The site on cytochrome b-c1 complex subunit 6 from flowering plants poses a mixed chemical problem: a binder must cover helices rich in aromatic side chains while also accommodating an exposed acidic loop. The binder here is a nanobody. All structures and changes in binding are computed, and none is measured.

Target sequence: MSDEEVVDPKATLEVTCKPKCVRQLKEYQACSRRVEGDESGHKHCTGQYFDYWQCIDKCVAPKLFEKLK

Starting nanobody: DVQLVESGGGLVNPGGSLRLSCAASGRTLSRYNFGWFRQAPGKEREFVVAINRNGDTYDAVSLEGRFTISRDNAKNTVYLQINSLRPEDTAVYYCASVRYIPFVLPKDDALYLYWGQGTLVTVSS

Here is the predicted structure of the unmutated complex.
């Protein structure tokens, strides 16, 4: 593939936006540790995962649209 | 609870191939997704490839399909096959895992709970 000068703009924006979503990341990480104690196998962190990426996507989407104009 | 130990790293020539292993212990692997990450000197750790409990995989597009993950639940082992090695593939390679989430295969290292110590792959000229 091309060198590091050819940068995926969505991936770059995601890196920029992740610090804005620390609360959601911490909630996911707390859930991830909590479900380790679940022997039933029915608990999972789906909601926290989507909360995190929804936060990231809300930051990324308008910035990505401007870059693709 | 889950312990991950990578092995198989070493010095290889450009164009060569290498298979890394990630031995897991502590819990049955059937509930976990696994990922391989790597960190080159002076760079941030980056996603390489991941596999869910059903065998579905997702790899980084920039790696052009040269990296293949597989799992053998009976042996509690995850593998990384690296083909067409290039000098820029020189890095410490890490195995990581996290509990399965329906329809999700995380790419962000912050979303993985368990990590191995890493195994060094060096590609020389």
């Amino acid at each position: 593939m091309s060198d590091e000068e050819v940068v995926d703009p969505k991936a770059t924006l995601e890196v920029t936006c992740k610090p804005k979503c620390v609360r959601q990341l911490k909630e996911y990480q707390a859930c991830s540790r909590r479900v380790e104690g679940d022997e039933s196998g029915h608990k999972h962190c789906t909601g926290q995962y989507f909360d995190y990426w929804q936060c990231i996507d809300k930051c990324v989407a308008p910035k990505l649209f401007e870059k693709l104009k | 609870d889950v312990q991950l130990v990578e092995s198989g790293g070493g010095l290889v020539n450009p164009g060569g191939s290498l298979r890394l292993s990630c031995a897991a212990s502590g819990r049955t692997l059937s509930r976990y997704n696994f990922g391989w990450f790597r960190q080159a000197p002076g760079k941030e750790r980056e996603f390489v490839v991941a596999i869910n409990r059903n065998g579905d995989t997702y790899d980084a597009v920039s790696l052009e399909g040269r990296f293949t993950i597989s799992r053998d639940n009976a042996k509690n082992t995850v593998y990384l096959q690296i083909n067409s090695l290039r000098p820029e593939d020189t890095a410490v390679y890490y195995c990581a895992s996290v509990r399965y989430i329906p329809f999700v295969l995380p790419k962000d290292d912050a979303l993985y709970l368990y990590w191995g110590q890493g195994t060094l792959v060096t590609v020389s000229s």

Numbering is sequential along each chain and follows no antibody scheme. Every substitution is in the nanobody and is made on the best design so far, called the working design. Initially, CDR3 lies across the target's helices and joins CDR1 at the acidic loop.

Trial 1 changes Ile101 to Leu and Tyr114 to His, both in CDR3. Ile101 rests on target Tyr28 and Thr46, and Tyr114 packs against and hydrogen-bonds to target Glu36. With these substitutions, affinity is predicted to increase, and the variant becomes the working design. Leu101 trades Thr46 for target Cys45, while the smaller His114 keeps the hydrogen bond. Neither can be credited alone.

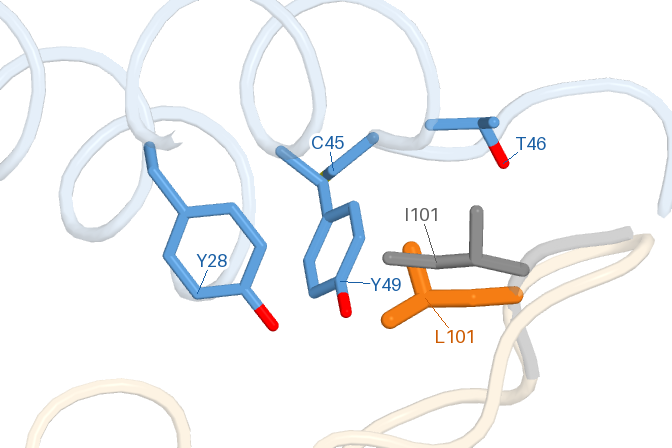
Ile101 to Leu near target Tyr28, Cys45 and Thr46, with the old side chain gray, the new one orange and target residues blue. Only one of the repeated predictions is pictured each time, with dashes for its possible hydrogen bonds; the discussion ignores those that don't recur across predictions.

Trial 2 changes Tyr32 to Asn in CDR1, with Leu101 to Gln, Pro102 to Gln and Asp108 to Tyr in CDR3. The original residues respectively contact target Glu36, Tyr28 and Cys45, His44 and Thr46, and Lys18. The variant is predicted to bind worse and is dropped. The pose shifts, and although Gln101 makes hydrogen bonds and Tyr108 meets target Trp53, Asn32 and Gln102 largely disengage, which may explain the decline.

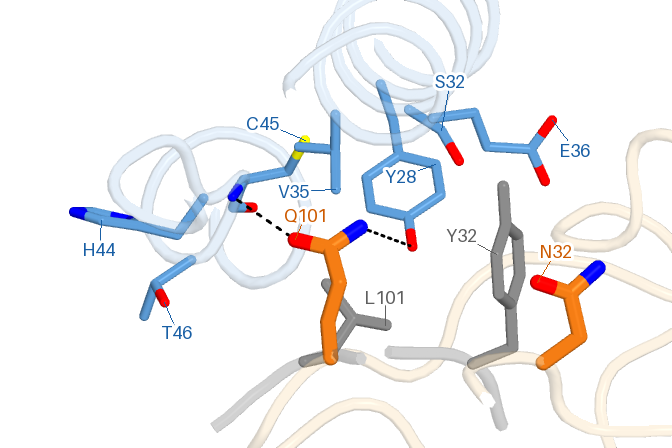
Leu101 to Gln and Tyr32 to Asn, with target Tyr28, Glu36 and Cys45.

Trial 3 changes Arg31 to Asn and Leu101 to Tyr. Arg31, in CDR1, hydrogen-bonds to the backbone of target Asp38 and Glu39, and Leu101 lies against target Tyr28 and Cys45. The variant is expected to bind far less strongly and is discarded. Asn31 appears too short to hold the loop. Tyr101 hydrogen-bonds to target Ser32 but leaves Tyr28, and the binder's Arg99 loses its salt bridge to target Glu36.

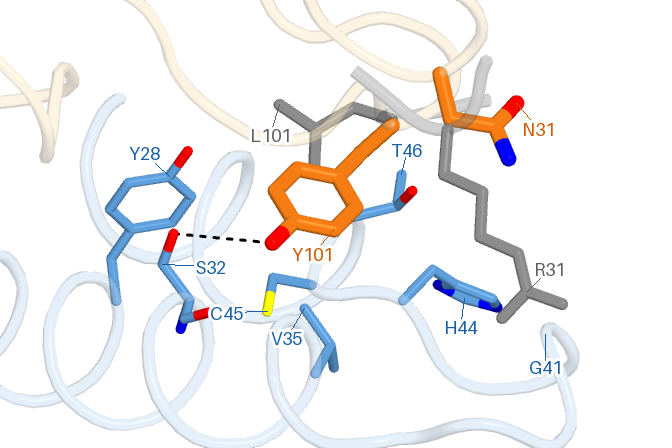
Leu101 to Tyr and Arg31 to Asn, with target Tyr28, Ser32 and His44.

Trial 4 changes Arg27 to Phe, Arg31 to Val, Val104 to Ile and Asp108 to Tyr. The arginines hydrogen-bond to the acidic loop's backbone, Val104 sits on target Tyr49 and Phe50, and Asp108 pairs with target Lys18. This variant is predicted to bind much more loosely and is set aside. No reliable binding geometry emerges, so the loss of charged partners is only a possible cause.

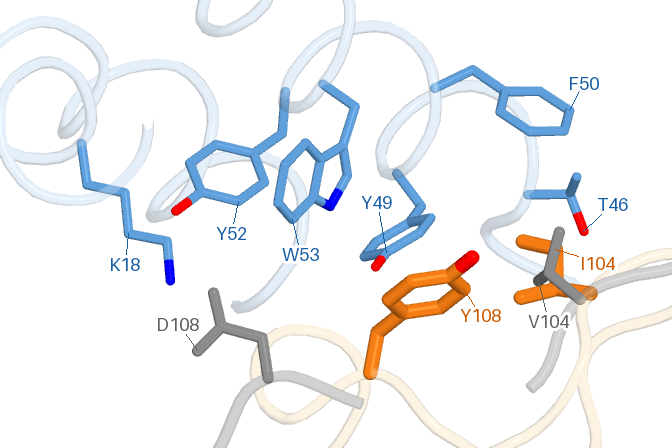
Val104 to Ile and Asp108 to Tyr, with target Lys18, Tyr49 and Phe50.

Trial 5 changes Tyr32 to Leu and Leu111 to Ser. Tyr32 hydrogen-bonds to target Glu36, while Leu111, in CDR3, nestles among target Tyr28, Tyr49 and Tyr52. The pair is predicted to be strongly affinity-lowering and is not kept. Leu32 makes no lasting contact, and Ser111 keeps a backbone hydrogen bond to Tyr28 but misses Tyr52. Both polar anchoring and hydrophobic burial seem to suffer.

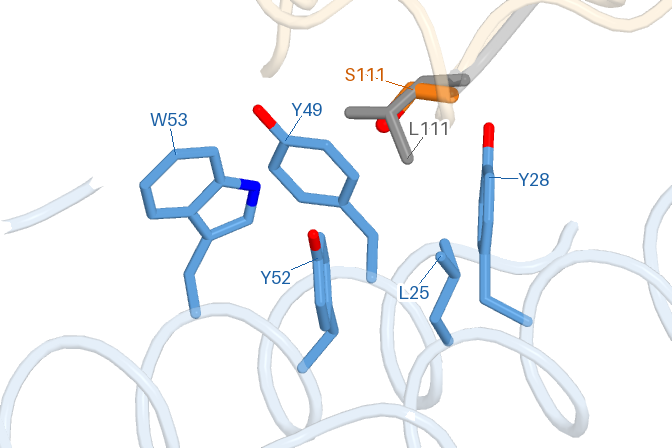
Leu111 to Ser among target Tyr28, Tyr49 and Tyr52.

Trial 6 changes Arg31 to Lys and Arg99 to Tyr. Both arginines donate hydrogen bonds to the acidic loop's backbone, and Arg99, in CDR3, also pairs with target Glu36. Of the two designs, the better predicted binder is the working design, which stays. Lys31 only grazes target Gly41, and Tyr99 lies on target Val35 and Glu36 without polar bonds. Positive charge alone seems insufficient at position 31.

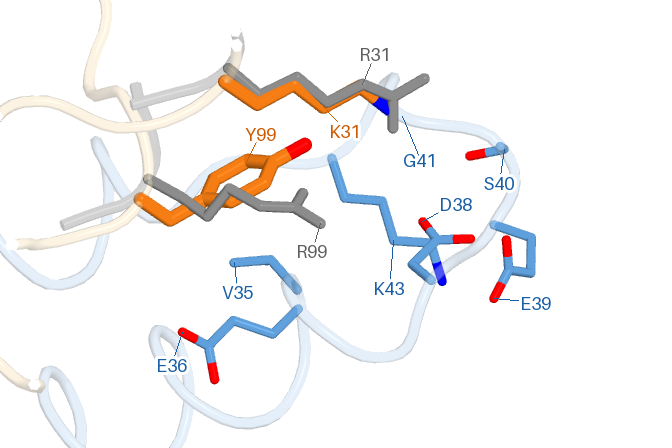
Arg99 to Tyr and Arg31 to Lys, with target Val35, Glu36 and Glu39.

Trial 7 changes Arg99 to Met, at the acidic loop, and Leu111 to Pro, among the target's tyrosines. With these substitutions, affinity is expected to decrease, so neither is retained. Met99 keeps only packing contacts with target Val35 and Glu36. Pro111 loses target Tyr52 and the backbone hydrogen bond to target Tyr28, plausibly because proline has no amide hydrogen.

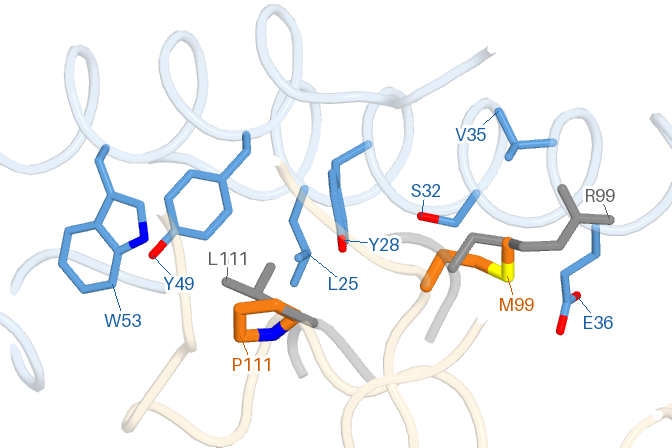
Arg99 to Met and Leu111 to Pro, with target Tyr28, Val35 and Glu36.

Trial 8 changes Leu101 to Ile and Leu111 to Met. Both leucines touch target Tyr28, and Leu111 also meets target Tyr49 and Tyr52. The variant is predicted to bind better and becomes the working design. Ile101 returns to target Thr46, while Met111 preserves leucine's contacts and extends to target Trp53. A long, flexible thioether may suit this aromatic cluster, although its effect is not isolated.

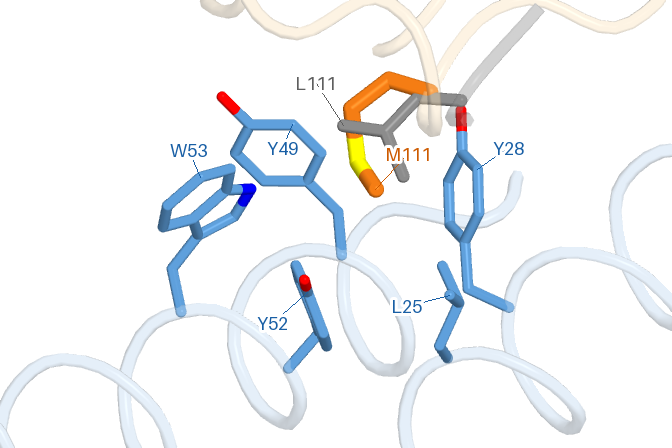
Leu111 to Met among target Tyr28, Tyr49, Tyr52 and Trp53.

Trial 9 changes Tyr32 to Thr and Leu113 to Phe. Tyr32 engages target Glu36, and Leu113, in CDR3, covers target Ser32, Arg33 and Glu36. The variant is computed to bind less strongly and is dropped. Phe113 keeps the same partners, whereas Thr32 has no stable contact, making the lost tyrosine the likelier cause.

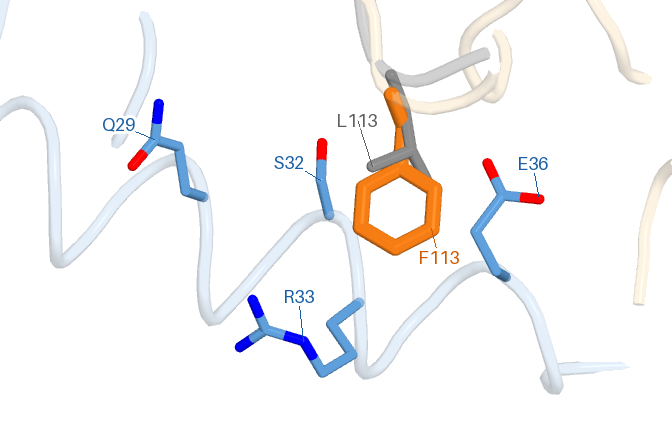
Leu113 to Phe beside target Ser32, Arg33 and Glu36.

Trial 10 changes Arg27 to Lys, Arg31 to His, Met111 to Val and Leu113 to Gln. Arg27 now skims the acidic loop, Arg31 hydrogen-bonds to it, Met111 fills the aromatic cluster and Leu113 covers target Ser32, Arg33 and Glu36. This variant is expected to bind much more loosely and is discarded. His31 still bonds to the loop, but Val111 loses target Trp53, Gln113 exchanges its packing for a hydrogen bond, and the binder's Tyr32 leaves Glu36. These losses probably accumulate.

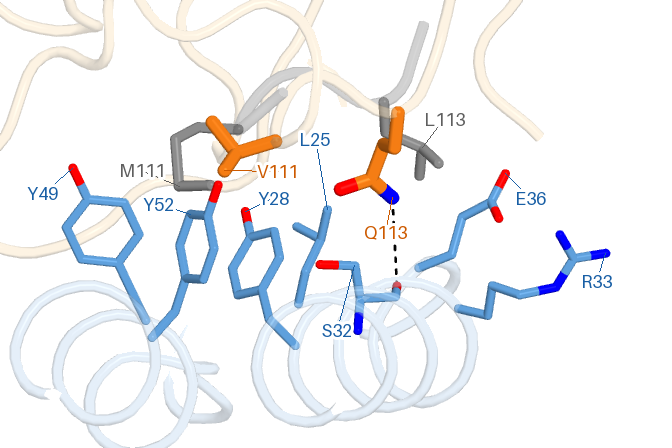
Met111 to Val and Leu113 to Gln, with target Tyr28, Ser32 and Tyr52.

Trial 11 changes Arg27 to Met in CDR1 and Val98 to Ile in CDR3. Arg27 lightly touches target Glu36 and Glu39, as Val98 does target Tyr28 and Ser32. The pair is predicted to be affinity-lowering and is not kept. Met27 disengages and Ile98 remains peripheral. The contacts explain little, though positive charge near the acidic loop may help at a distance.

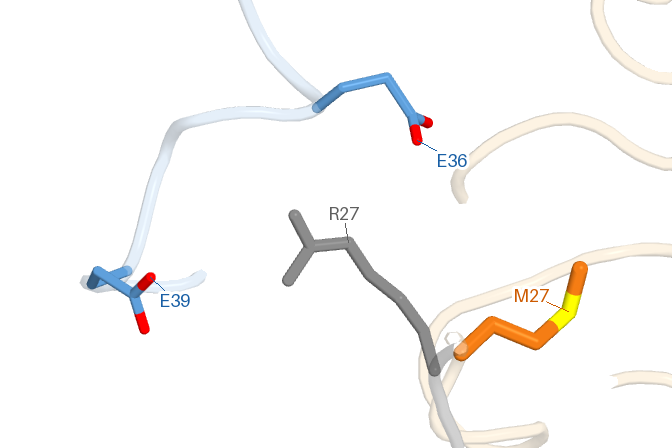
Arg27 to Met near target Glu36 and Glu39.

Trial 12 changes Arg99 to Phe and Val104 to Glu. Arg99 hydrogen-bonds to the backbone of target Val35 and Asp38, and Val104 rests on target Tyr49 and Phe50. Neither design is clearly the better predicted binder, so the working design stays. Phe99 packs against target Val35 and Glu36, and Glu104 keeps valine's partners, presumably through its methylenes. Arginine's hydrogen bonds at position 99 appear replaceable, unless the two effects cancel.

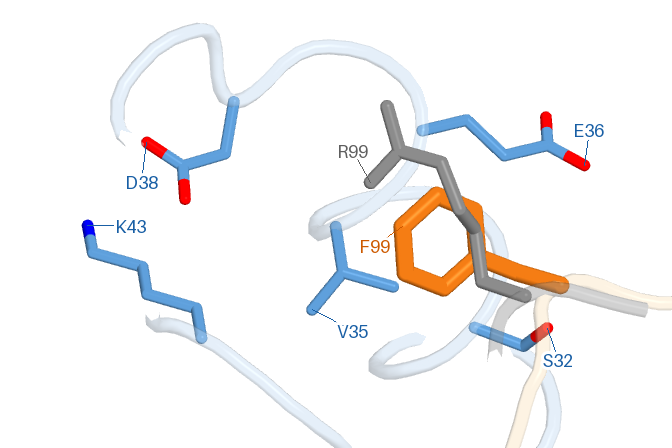
Arg99 to Phe beside target Val35, Glu36 and Asp38.

Trial 13 changes Leu29 to Ile in CDR1, Arg53 to Ser in CDR2, Val98 to Ile and Arg99 to Trp. The first two have no persistent target contact, Val98 brushes target Tyr28, and Arg99 holds the acidic loop's backbone. With these substitutions, affinity is predicted to increase, and all four are carried forward. Ile29 and Ser53 remain uninvolved, Ile98 settles on Tyr28, and Trp99 spans target Val35, Glu36 and Gly37. The binder's Arg31 gains a salt bridge to target Glu39. Broader packing and this charge pair are plausible contributors.

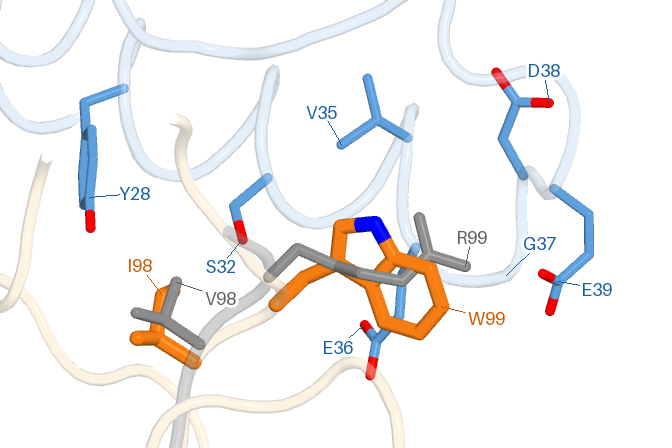
Arg99 to Trp and Val98 to Ile, with target Tyr28, Val35, Glu36 and Gly37.

Trial 14 changes Tyr32 to Arg, at target Glu36, and Ile101 to Val, between target Tyr28 and Thr46. The variant is predicted to bind far worse and is dropped. Arg32 forms a salt bridge with Glu36, but the shorter Val101 loses Tyr28, and the binder's Arg31 separates from target Glu39. The new charge pair apparently cannot offset these losses.

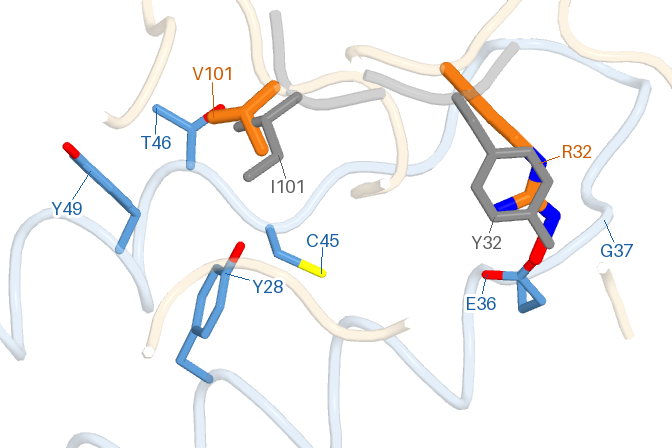
Ile101 to Val and Tyr32 to Arg, with target Tyr28, Glu36 and Thr46.

Trial 15 changes Tyr32 to Arg, Ile98 to Val, Trp99 to Ala and Val104 to Ile. The original residues respectively contact target Glu36, Tyr28, Val35 through Gly37, and Tyr49 and Phe50. The variant is expected to bind less strongly and is set aside. Arg32 again pairs with Glu36 and Ile104 adds target Thr46, but Val98 recedes and Ala99 offers only a backbone hydrogen bond. Reduced packing is a likely cause.

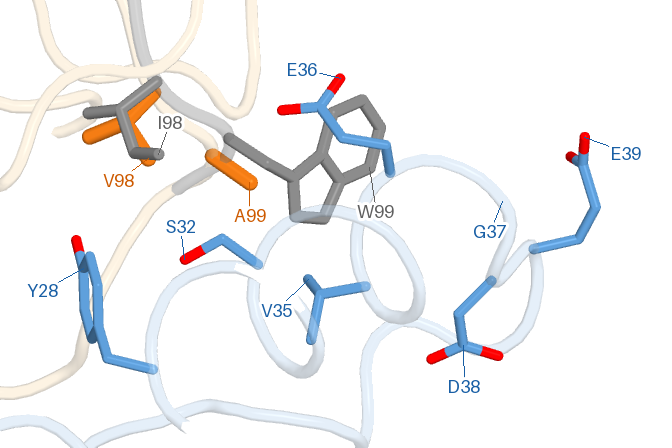
Trp99 to Ala and Ile98 to Val, with target Tyr28, Val35 and Glu36.

Trial 16 changes Pro102 to Leu and Val104 to Ser. Pro102 lies against target His44, and Val104 against target Tyr49 and Phe50. This variant is predicted to bind much more loosely and is discarded. Leu102 loses contact, and Ser104 scarcely reaches Tyr49. Proline may help shape CDR3, and serine probably offers the rings too little nonpolar surface.

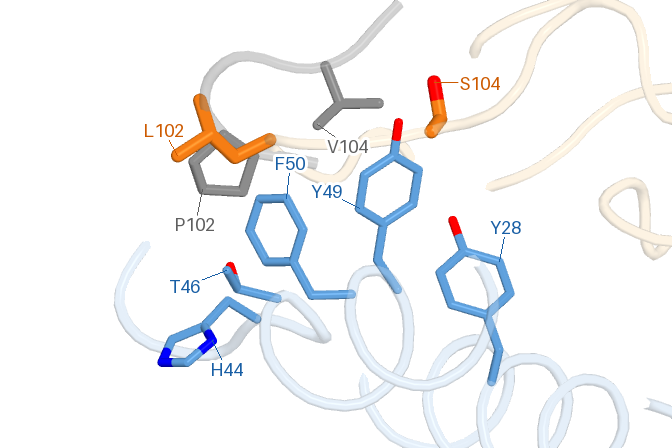
Pro102 to Leu and Val104 to Ser, with target His44, Tyr49 and Phe50.

Trial 17 changes Ile98 to Thr and Ala110 to Thr. Ile98 rests on target Tyr28, while Ala110, in CDR3, grazes target Leu25, Tyr28 and Gln29. The pair is predicted to be roughly affinity-preserving, and the working design stays. Thr98 hydrogen-bonds to Tyr28, perhaps compensating for lost packing, and Thr110 meets target Lys18.

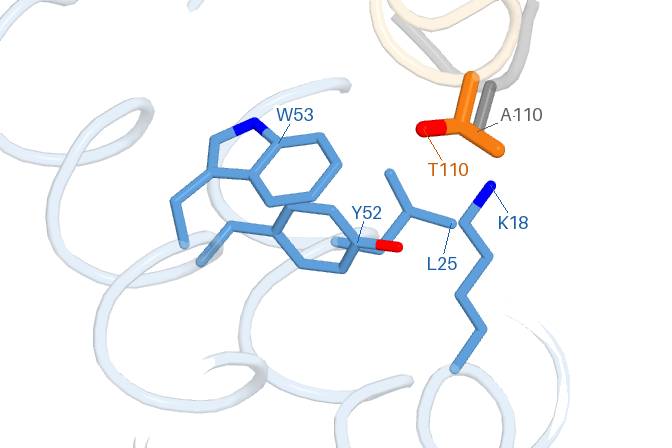
Ala110 to Thr near target Lys18 and Leu25.

The best design overall comes from trial 13. It carries Leu29 to Ile, Arg53 to Ser, Val98 to Ile, Arg99 to Trp, Leu111 to Met and Tyr114 to His. Its modelled interface is confident, and it is predicted to bind far better than the starting nanobody.

Final nanobody: DVQLVESGGGLVNPGGSLRLSCAASGRTISRYNFGWFRQAPGKEREFVVAINSNGDTYDAVSLEGRFTISRDNAKNTVYLQINSLRPEDTAVYYCASIWYIPFVLPKDDAMYLHWGQGTLVTVSS

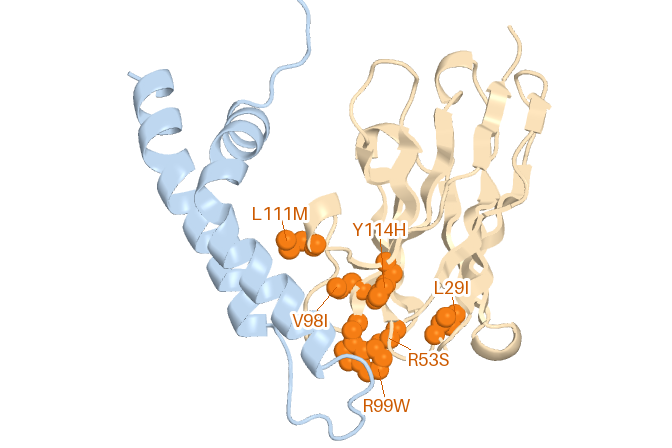
The final complex, with the target pale blue, the binder pale orange and side chains that differ from the start as orange spheres.

On the target's helices, the predictions favor close nonpolar packing: Met111 in the cluster of target Tyr28, Tyr49, Tyr52 and Trp53, Ile or Leu at binder position 101 against Tyr28, and Leu113 along target Ser32 and Arg33. Binder position 104 appears to need enough carbon to cover target Tyr49 and Phe50, with Pro102 retained at target His44 and Asp108 opposite target Lys18. At the acidic loop, they favor Tyr32 and His114 hydrogen-bonding to target Glu36, arginines at binder positions 27 and 31, and the broad ring of Trp99.

Because substitutions come in groups, these preferences remain inferences. The predictions argue against replacing the binder's Tyr32, Arg31 or Pro102, shortening its side chains at 101 or 111, placing serine at 104, and giving up established packing merely to add a salt bridge.